# Shaping an antibody against acetolactate synthase

The starting design is an antibody Fv whose heavy and light chains sit across a helix and the neighboring loop and strand of an alphaproteobacterial acetolactate synthase. Every structure and outcome here is computed, with nothing measured in a laboratory.

Target: MTRNTPSLEHIRIEFACEEGALRRTLGVIEARGFSVRSMQMGSDGDRAVMTLALAPMDPSRRIDTLLRQLDRVYAVENAIHLSNDTRVAEVVHVANG

Starting design: VH: EVKLVESEGGLVQPGSSMKFSCTASGFTFSTQDMAWVRQVPGKGLEWVANISDDGSKKDYLDSLKSRFIISRDNAKNILYLQMSSLKSEDTATYYCARIKGGTKSLYWGQGTTLTVSS VL: DIVMTQSQKFMSTSVGDRVSVTCKASQNIGDKVAWYQQKPGQSPKALIYSASYRASGVPDRFTGSGSGTDFTLTINNVQSEDLAYFCQQDKNSRFTFGGGTKLEIK

In silico complex, binder last:
């Protein structure tokens, strides 16, 4: 069962704090068939950075499609897929070095 | 932070070829359409070319399409502009640009200067 | 081939003034205009997209207005660093730009 459960996808979204920007951004995520499992956001009043852990609702959901749709939101300046493989590679590199 | 850094420019003679690269960081390059825009001294800004996120669609300013080739390497996060048969009117500052989805507005690189002179 | 025209190449002004920079499109482009600021030796920076929406980090002294063919960037409280402004049509992917308007600060 757990081997058929998709692993979480982590993304970071940088956006302008305009009226409705947060709602539209979250709306795109859900409309593209991703469930938000955790979310952290920091804001300085003008700009926000939001980090999310997402679970696809079925195997057909693709993170790169979500990123393209997030970029179409006017307030979204940047949407980045965060890779767990980079953290594993960094640990191995440091240990061997 | 979104960052676009063009390769070093130079002074070349008419008829020469040159290739610019643009190294992208701080965004997911492979999902973004990209462009080259140049700023001609005294004349302002002129769109050169754009390329789709997967590289499958390219478009050029009509006067340049026989001499200029846009390409990208999504594994290395590099955008390219190959320029051949250069003329003095190609003298300009060349900007790599990220095309914002939806609005088509541009995030601009640092710029790199090409001078074509005998 | 949508032509974007900024009829004034230079405008004289003083720090603290209010200035309006205009841009005219050769055909109806709805709200598909972006505005850029360029300081000497620097690349253009986005100010306005979709005719009236400020880009992130842009002060509220910059406002955009217009639709169709006539567009205006209004700059309140002009600063000594406010130098050149360009409009861009984004109706299609074959971008065209206005010729630019340079503020001459007295």

Numbering runs sequentially along each chain. On the target helix, heavy Thr28 and Thr31 rest against Asp64, Leu67 and Arg68, while heavy Asp53 forms a salt bridge with Arg68. Heavy Arg98 and Lys100 pair with target Asp71. Heavy Thr103 and light Tyr49 and Ser50 surround target Tyr74, and light Ser56 reaches target Arg47 and Glu77.

## The helix and the Tyr74 loop

What follows from mutating heavy serine 30 to arginine, heavy glycine 101 to asparagine and light tyrosine 49 to phenylalanine?

This variant is predicted to bind far more tightly and becomes the best design so far. In CDR-H1, Ser30 only grazed target Arg68, whereas the long, positive Arg30 pairs with target Asp64 and hydrogen-bonds to His81. In CDR-H3, Asn101 keeps glycine's backbone bond to target Asp71 and adds contacts with Arg68 and Arg72. Framework Phe49 loses hold of target Tyr74. The added heavy-chain contacts may outweigh that loss, though no mutation is isolated.

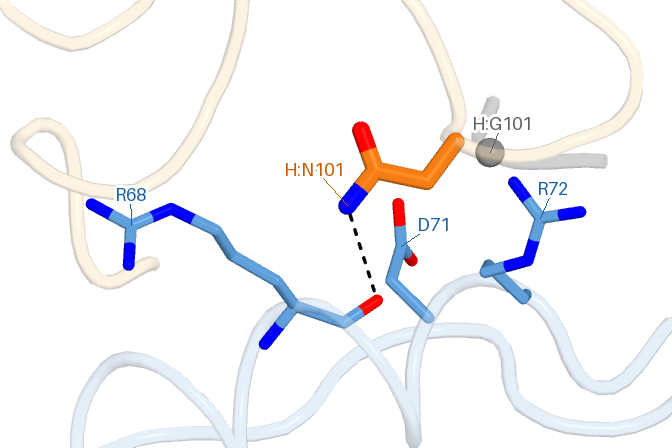
Heavy glycine 101 to asparagine beside target Arg68, Asp71 and Arg72, with the old side chain gray, the new orange and the target blue. The close-ups each come from a single predicted structure, whose polar contacts are dashed; a bond that most other predictions lack is treated as absent in the text.

How about heavy asparagine 101 to glycine, heavy lysine 104 to glycine and light lysine 32 to asparagine?

The predicted loss is large, and no reliable pose emerges. Neither lysine had a steady target contact. Two new glycines might make CDR-H3 too flexible, but the contacts do not settle the cause.

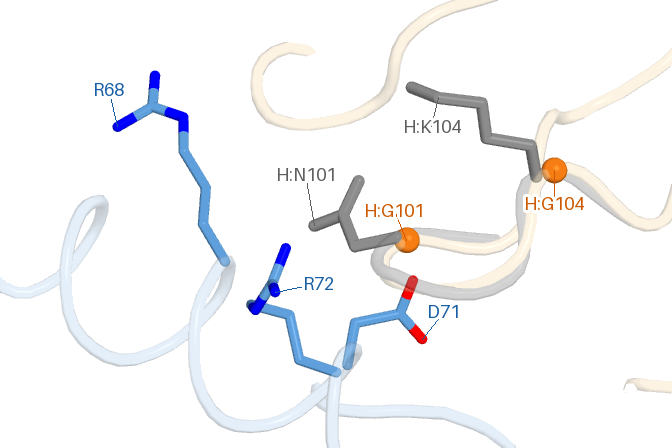
Heavy asparagine 101 and lysine 104 to glycine, overlaid on the earlier pose near target Arg68, Asp71 and Arg72.

What do heavy serine 105 to tyrosine and light phenylalanine 49 to tyrosine do?

They are predicted to impair binding. Heavy 105, in CDR-H3, makes no steady contact either way. Light Tyr49 regains its packing and backbone bond with target Tyr74, but light Tyr53 lets go of target Glu18, and heavy Gln32 of Asp71. Restoring one contact may come at the expense of others.

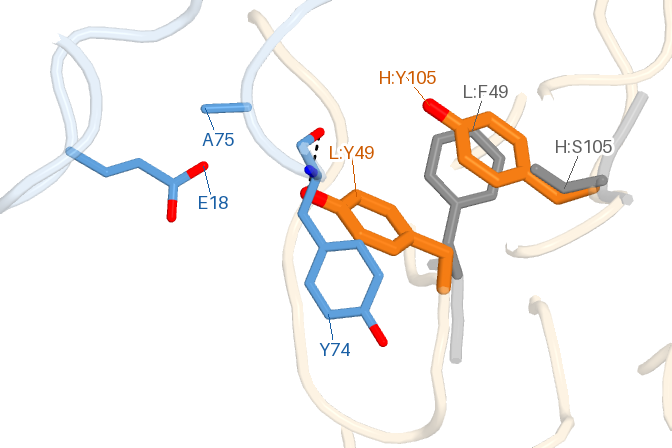
Light phenylalanine 49 and heavy serine 105 to tyrosine, with target Glu18, Tyr74 and Ala75.

How does the design fare with heavy threonine 28 to isoleucine, asparagine 101 to isoleucine and threonine 103 to valine?

Affinity is expected to drop sharply, with the placement uncertain. Thr28 had touched target Leu67 and bonded to the His81 backbone, Asn101 had met the helix, and Thr103 had rested on Tyr74. Three purely hydrophobic replacements may suit this largely polar surface poorly.

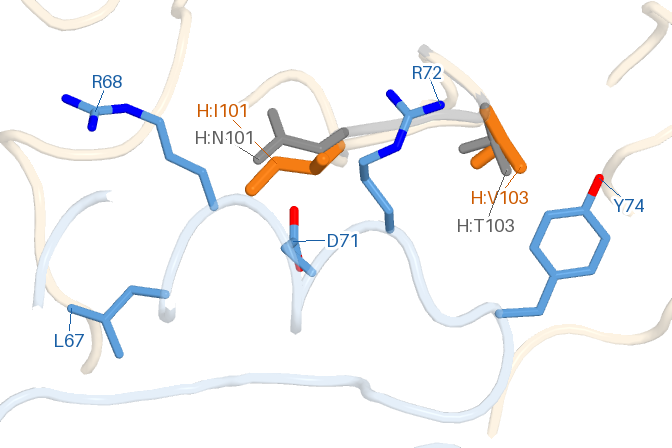
Heavy asparagine 101 to isoleucine and threonine 103 to valine, overlaid on the earlier pose with target Leu67, Arg68, Asp71, Arg72 and Tyr74.

## CDR-L2 and the flanking heavy loops

What if heavy aspartate 53, heavy threonine 103 and light tyrosine 53 all become asparagine?

The combination is predicted to be harmful. In CDR-H2, the salt bridge to target Arg68 becomes a hydrogen bond, although heavy Asp33 picks up the pairing. Heavy Asn103 leaves target Tyr74, and light Asn53 loses tyrosine's contacts with Glu18, Tyr74 and Ala75, probably for lack of reach.

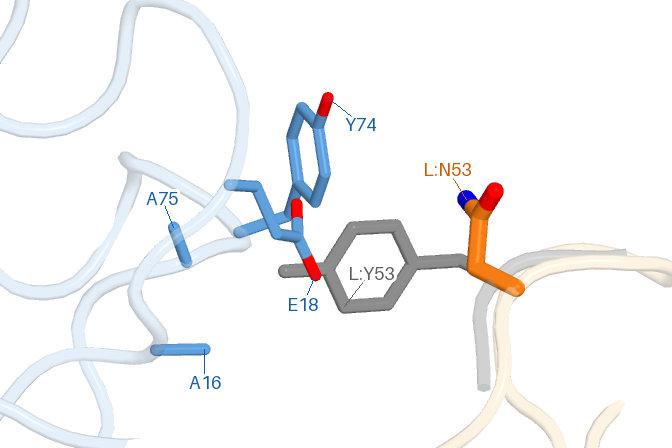
Light tyrosine 53 to asparagine near target Ala16, Glu18, Tyr74 and Ala75.

What comes of heavy glycine 102 to serine with light serine 56 to aspartate?

Binding is predicted to be much weaker, and the complex cannot be modelled with confidence. Ser56 had hydrogen-bonded to target Glu77, which would likely repel an aspartate. Gly102 only brushed target Arg72, but may allow a backbone turn that other residues resist.

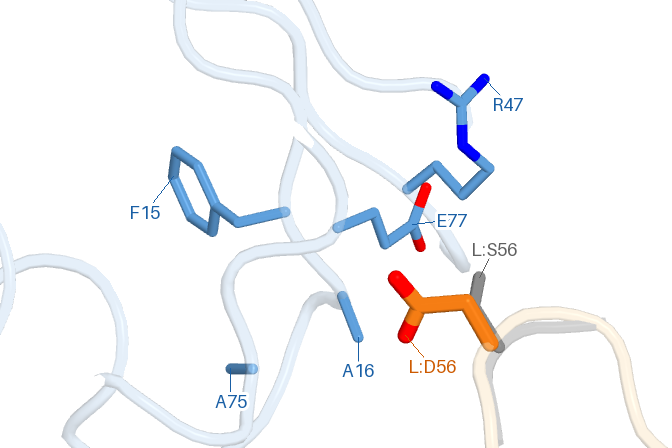
Light serine 56 to aspartate, overlaid on the earlier pose among target Phe15, Ala16, Arg47, Ala75 and Glu77.

And heavy glycine 26 to threonine, heavy arginine 30 to lysine and light tyrosine 53 to asparagine?

These are expected to reduce affinity greatly. Thr26 preserves the backbone bond to target Asn78. Lys30 keeps the Asp64 salt bridge but loses the packing there and the bond to His81, suggesting that arginine's branched tip offers more than charge. Light Asn53 touches target Tyr74 but misses Glu18 and Ala75.

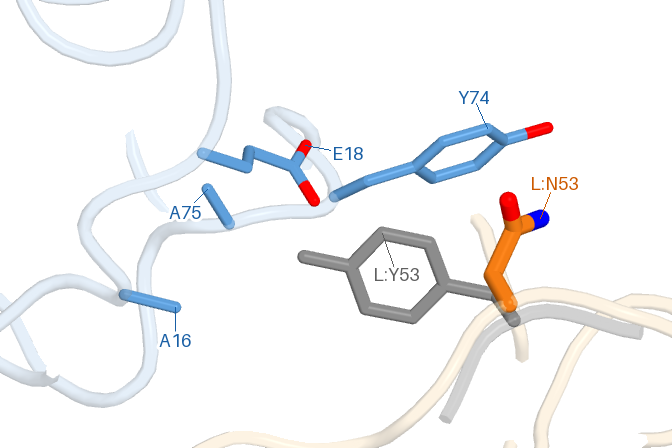
Light tyrosine 53 to asparagine, with target Ala16, Glu18, Tyr74 and Ala75.

What is the effect of heavy aspartate 53 to asparagine, heavy glycine 102 to leucine and light serine 56 to proline?

The variant is predicted to bind far more weakly and has no dependable pose. It removes a charge facing target Arg68 and a hydroxyl facing Glu77. Leucine could also crowd the CDR-H3 turn near target Arg72.

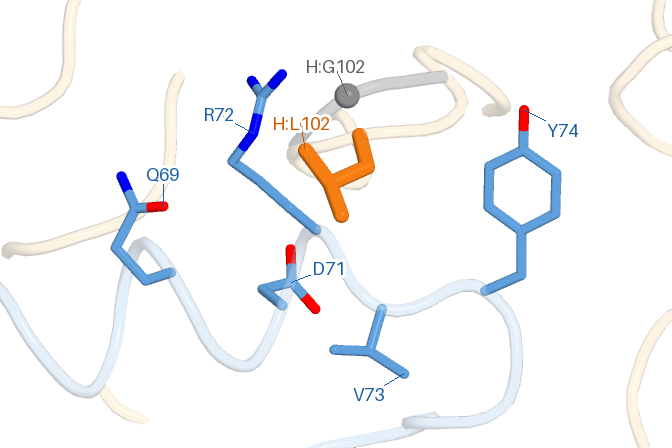
Heavy glycine 102 to leucine, overlaid on the earlier pose beside target Gln69, Asp71, Arg72, Val73 and Tyr74.

## Around target Asp71

What happens with heavy arginine 30 to lysine, heavy glutamine 32 to asparagine and light tyrosine 53 to valine?

They are predicted to impair binding severely, leaving the pose in doubt. Gln32, in CDR-H1, had hydrogen-bonded to target Asp71, and the shorter asparagine may fall short. Lysine may again miss target His81, while valine cannot reproduce tyrosine's bond to Glu18.

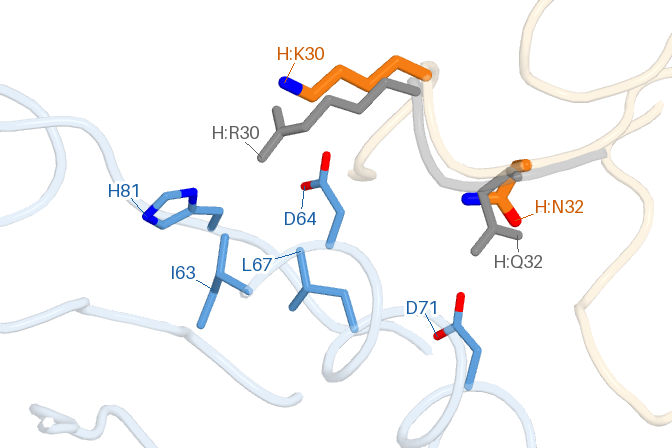
Heavy arginine 30 to lysine and glutamine 32 to asparagine, with target Ile63, Asp64, Leu67, Asp71 and His81.

How do heavy glutamine 32 to aspartate and arginine 98 to leucine turn out?

They bring a large predicted loss, without a convincing complex. Both original residues engaged target Asp71, and Arg98 also bonded to the Glu77 backbone. Removing a positive charge and adding a negative one probably makes this acidic spot repulsive.

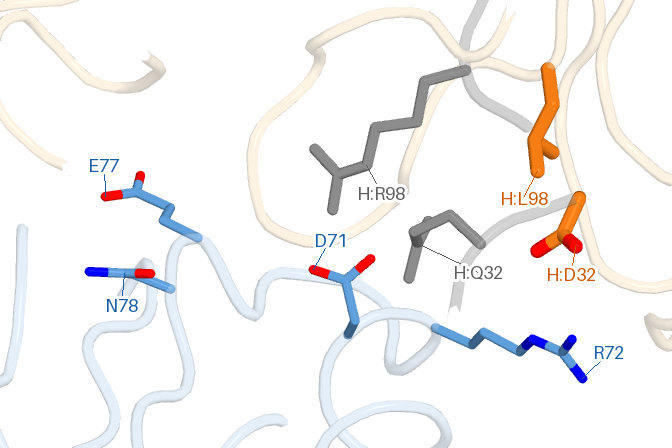
Heavy arginine 98 to leucine and glutamine 32 to aspartate near target Asp71, Arg72, Glu77 and Asn78.

What about heavy threonine 31 to alanine, arginine 98 to glutamine and glycine 102 to arginine?

This set is predicted to be very harmful, and its placement is unresolved. Alanine offers less surface where Thr31 lay against target Asp64, Leu67 and Arg68. Glutamine cannot form the Asp71 salt bridge, and Arg102 would bring bulk and like charge near target Arg72.

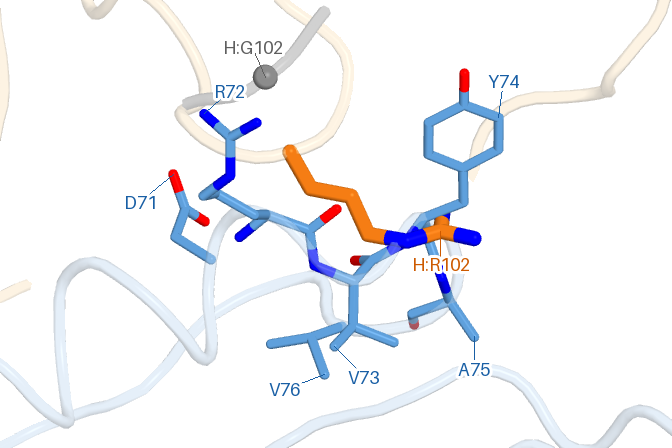
Heavy glycine 102 to arginine, overlaid on the earlier pose along target Asp71 through Val76.

Where do heavy glutamine 32 to glutamate, asparagine 101 to tyrosine and threonine 103 to serine lead?

They are expected to reduce affinity steeply, and no trustworthy pose results. Glutamate would replace a hydrogen-bond donor with a like charge beside target Asp71. Tyrosine may be too large against the helix, and serine lacks a methyl group to offer target Tyr74.

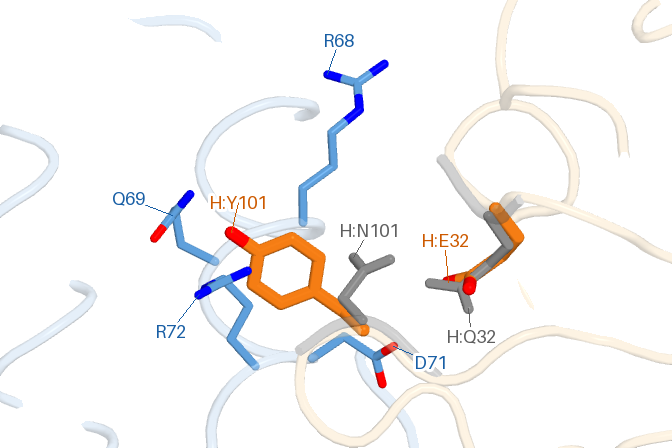
Heavy asparagine 101 to tyrosine and glutamine 32 to glutamate, overlaid on the earlier pose with target Arg68, Gln69, Asp71 and Arg72.

What results from heavy glutamine 32 to isoleucine, heavy asparagine 101 to glycine and light lysine 32 to asparagine?

The variant is predicted to bind more weakly, in a different pose. Heavy Ile32 and Gly101 leave target Asp71 for Ile80 and Asn78, respectively, and light Asn32 in CDR-L1 now bonds to target Arg68. Losing glutamine's anchor may help the antibody shift.

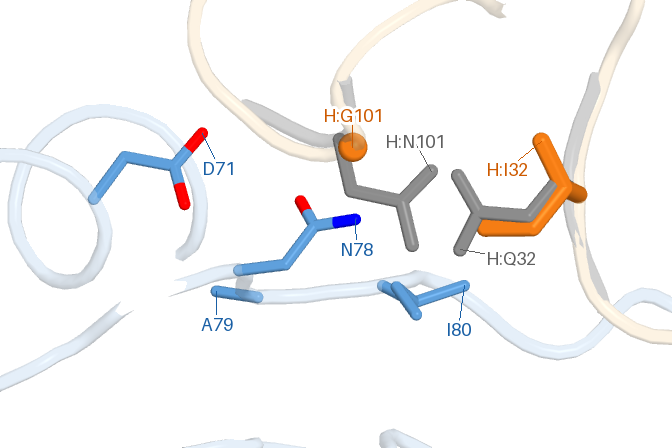
Heavy asparagine 101 to glycine and glutamine 32 to isoleucine, with the old binder overlaid on the new pose near target Asp71, Asn78, Ala79 and Ile80.

## The edge by target Glu18 and Glu77

What do heavy asparagine 101 to glycine, light tyrosine 53 to arginine and light alanine 55 to leucine bring?

They are predicted to improve binding, making this the best design so far. Light Arg53 turns the hydrogen bond with target Glu18 into a salt bridge and still lies against Tyr74, despite the positive Arg24 nearby. Light Leu55 skims target Asp46 and Glu77, where alanine had no steady contact, and light Ser56 settles against Ala16, Asp46 and Arg47. Heavy Gly101 retains only the backbone bond to target Asp71, so asparagine appears dispensable here.

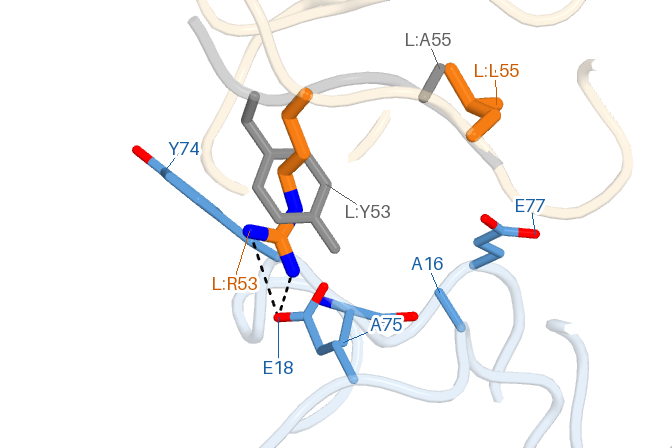
Light tyrosine 53 to arginine and alanine 55 to leucine, with target Ala16, Glu18, Tyr74, Ala75 and Glu77.

What follows from heavy serine 105 to tyrosine with light aspartate 90 to threonine?

The pair is expected to enhance affinity and is kept. Tyr105 comes just within reach of target Glu77, while position 90, in CDR-L3, has no steady contact before or after. Heavy Arg98 trades the target's Glu77 backbone for Asn78, and heavy Lys100 gains packing on Asp71 and Glu77. Any benefit seems indirect, since the mutated residues' own contacts explain little.

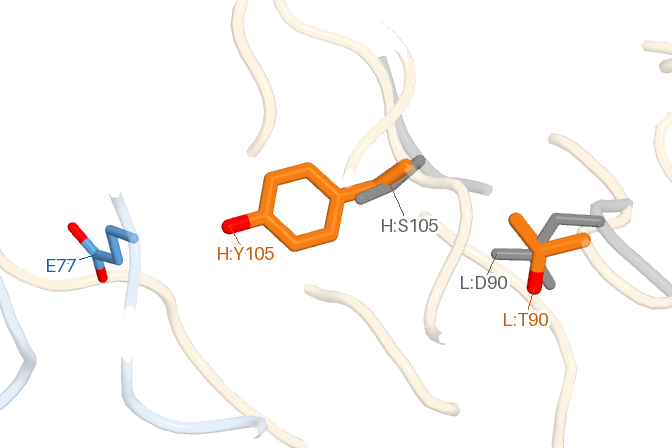
Heavy serine 105 to tyrosine and light aspartate 90 to threonine, with target Glu77.

## The whole interface

This last variant is the best overall, confidently modelled and predicted to bind far more tightly than the start. It carries heavy Arg30 and Tyr105 and light Phe49, Arg53, Leu55 and Thr90, with heavy 101 back to glycine.

Final design: VH: EVKLVESEGGLVQPGSSMKFSCTASGFTFRTQDMAWVRQVPGKGLEWVANISDDGSKKDYLDSLKSRFIISRDNAKNILYLQMSSLKSEDTATYYCARIKGGTKYLYWGQGTTLTVSS VL: DIVMTQSQKFMSTSVGDRVSVTCKASQNIGDKVAWYQQKPGQSPKALIFSASRRLSGVPDRFTGSGSGTDFTLTINNVQSEDLAYFCQQTKNSRFTFGGGTKLEIK

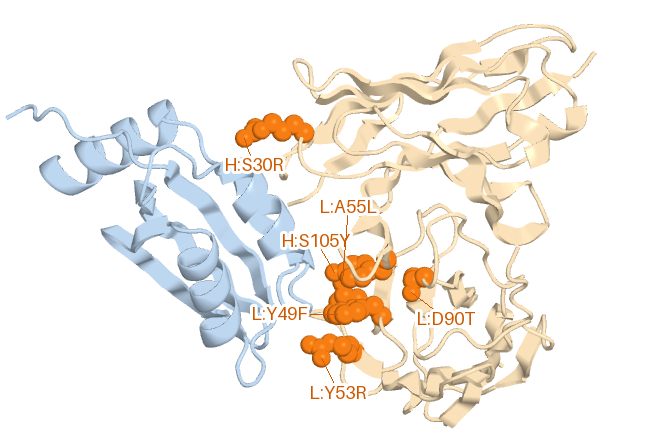
The final complex, with the target pale blue, the binder pale orange and side chains that differ from the start as orange spheres.

The predictions favor complementary charges across the site. Target Asp71 is central, held by positive heavy Arg98 and Lys100 and the hydrogen-bond donor Gln32. Arginine at heavy 30 suits target Asp64 and His81, arginine at light 53 suits Glu18, and aspartate at heavy 53 suits Arg68. Heavy Thr28 and Thr31 supply compact packing on the helix, heavy Thr103 and light Phe49 and Arg53 cover target Tyr74, and light Ser56 hydrogen-bonds to Glu77.

They disfavor acidic residues facing target Asp71 or Glu77, short side chains at light 53, bulk at heavy 101 and replacing heavy Gly102. Because the mutations always came in groups, each preference remains an inference.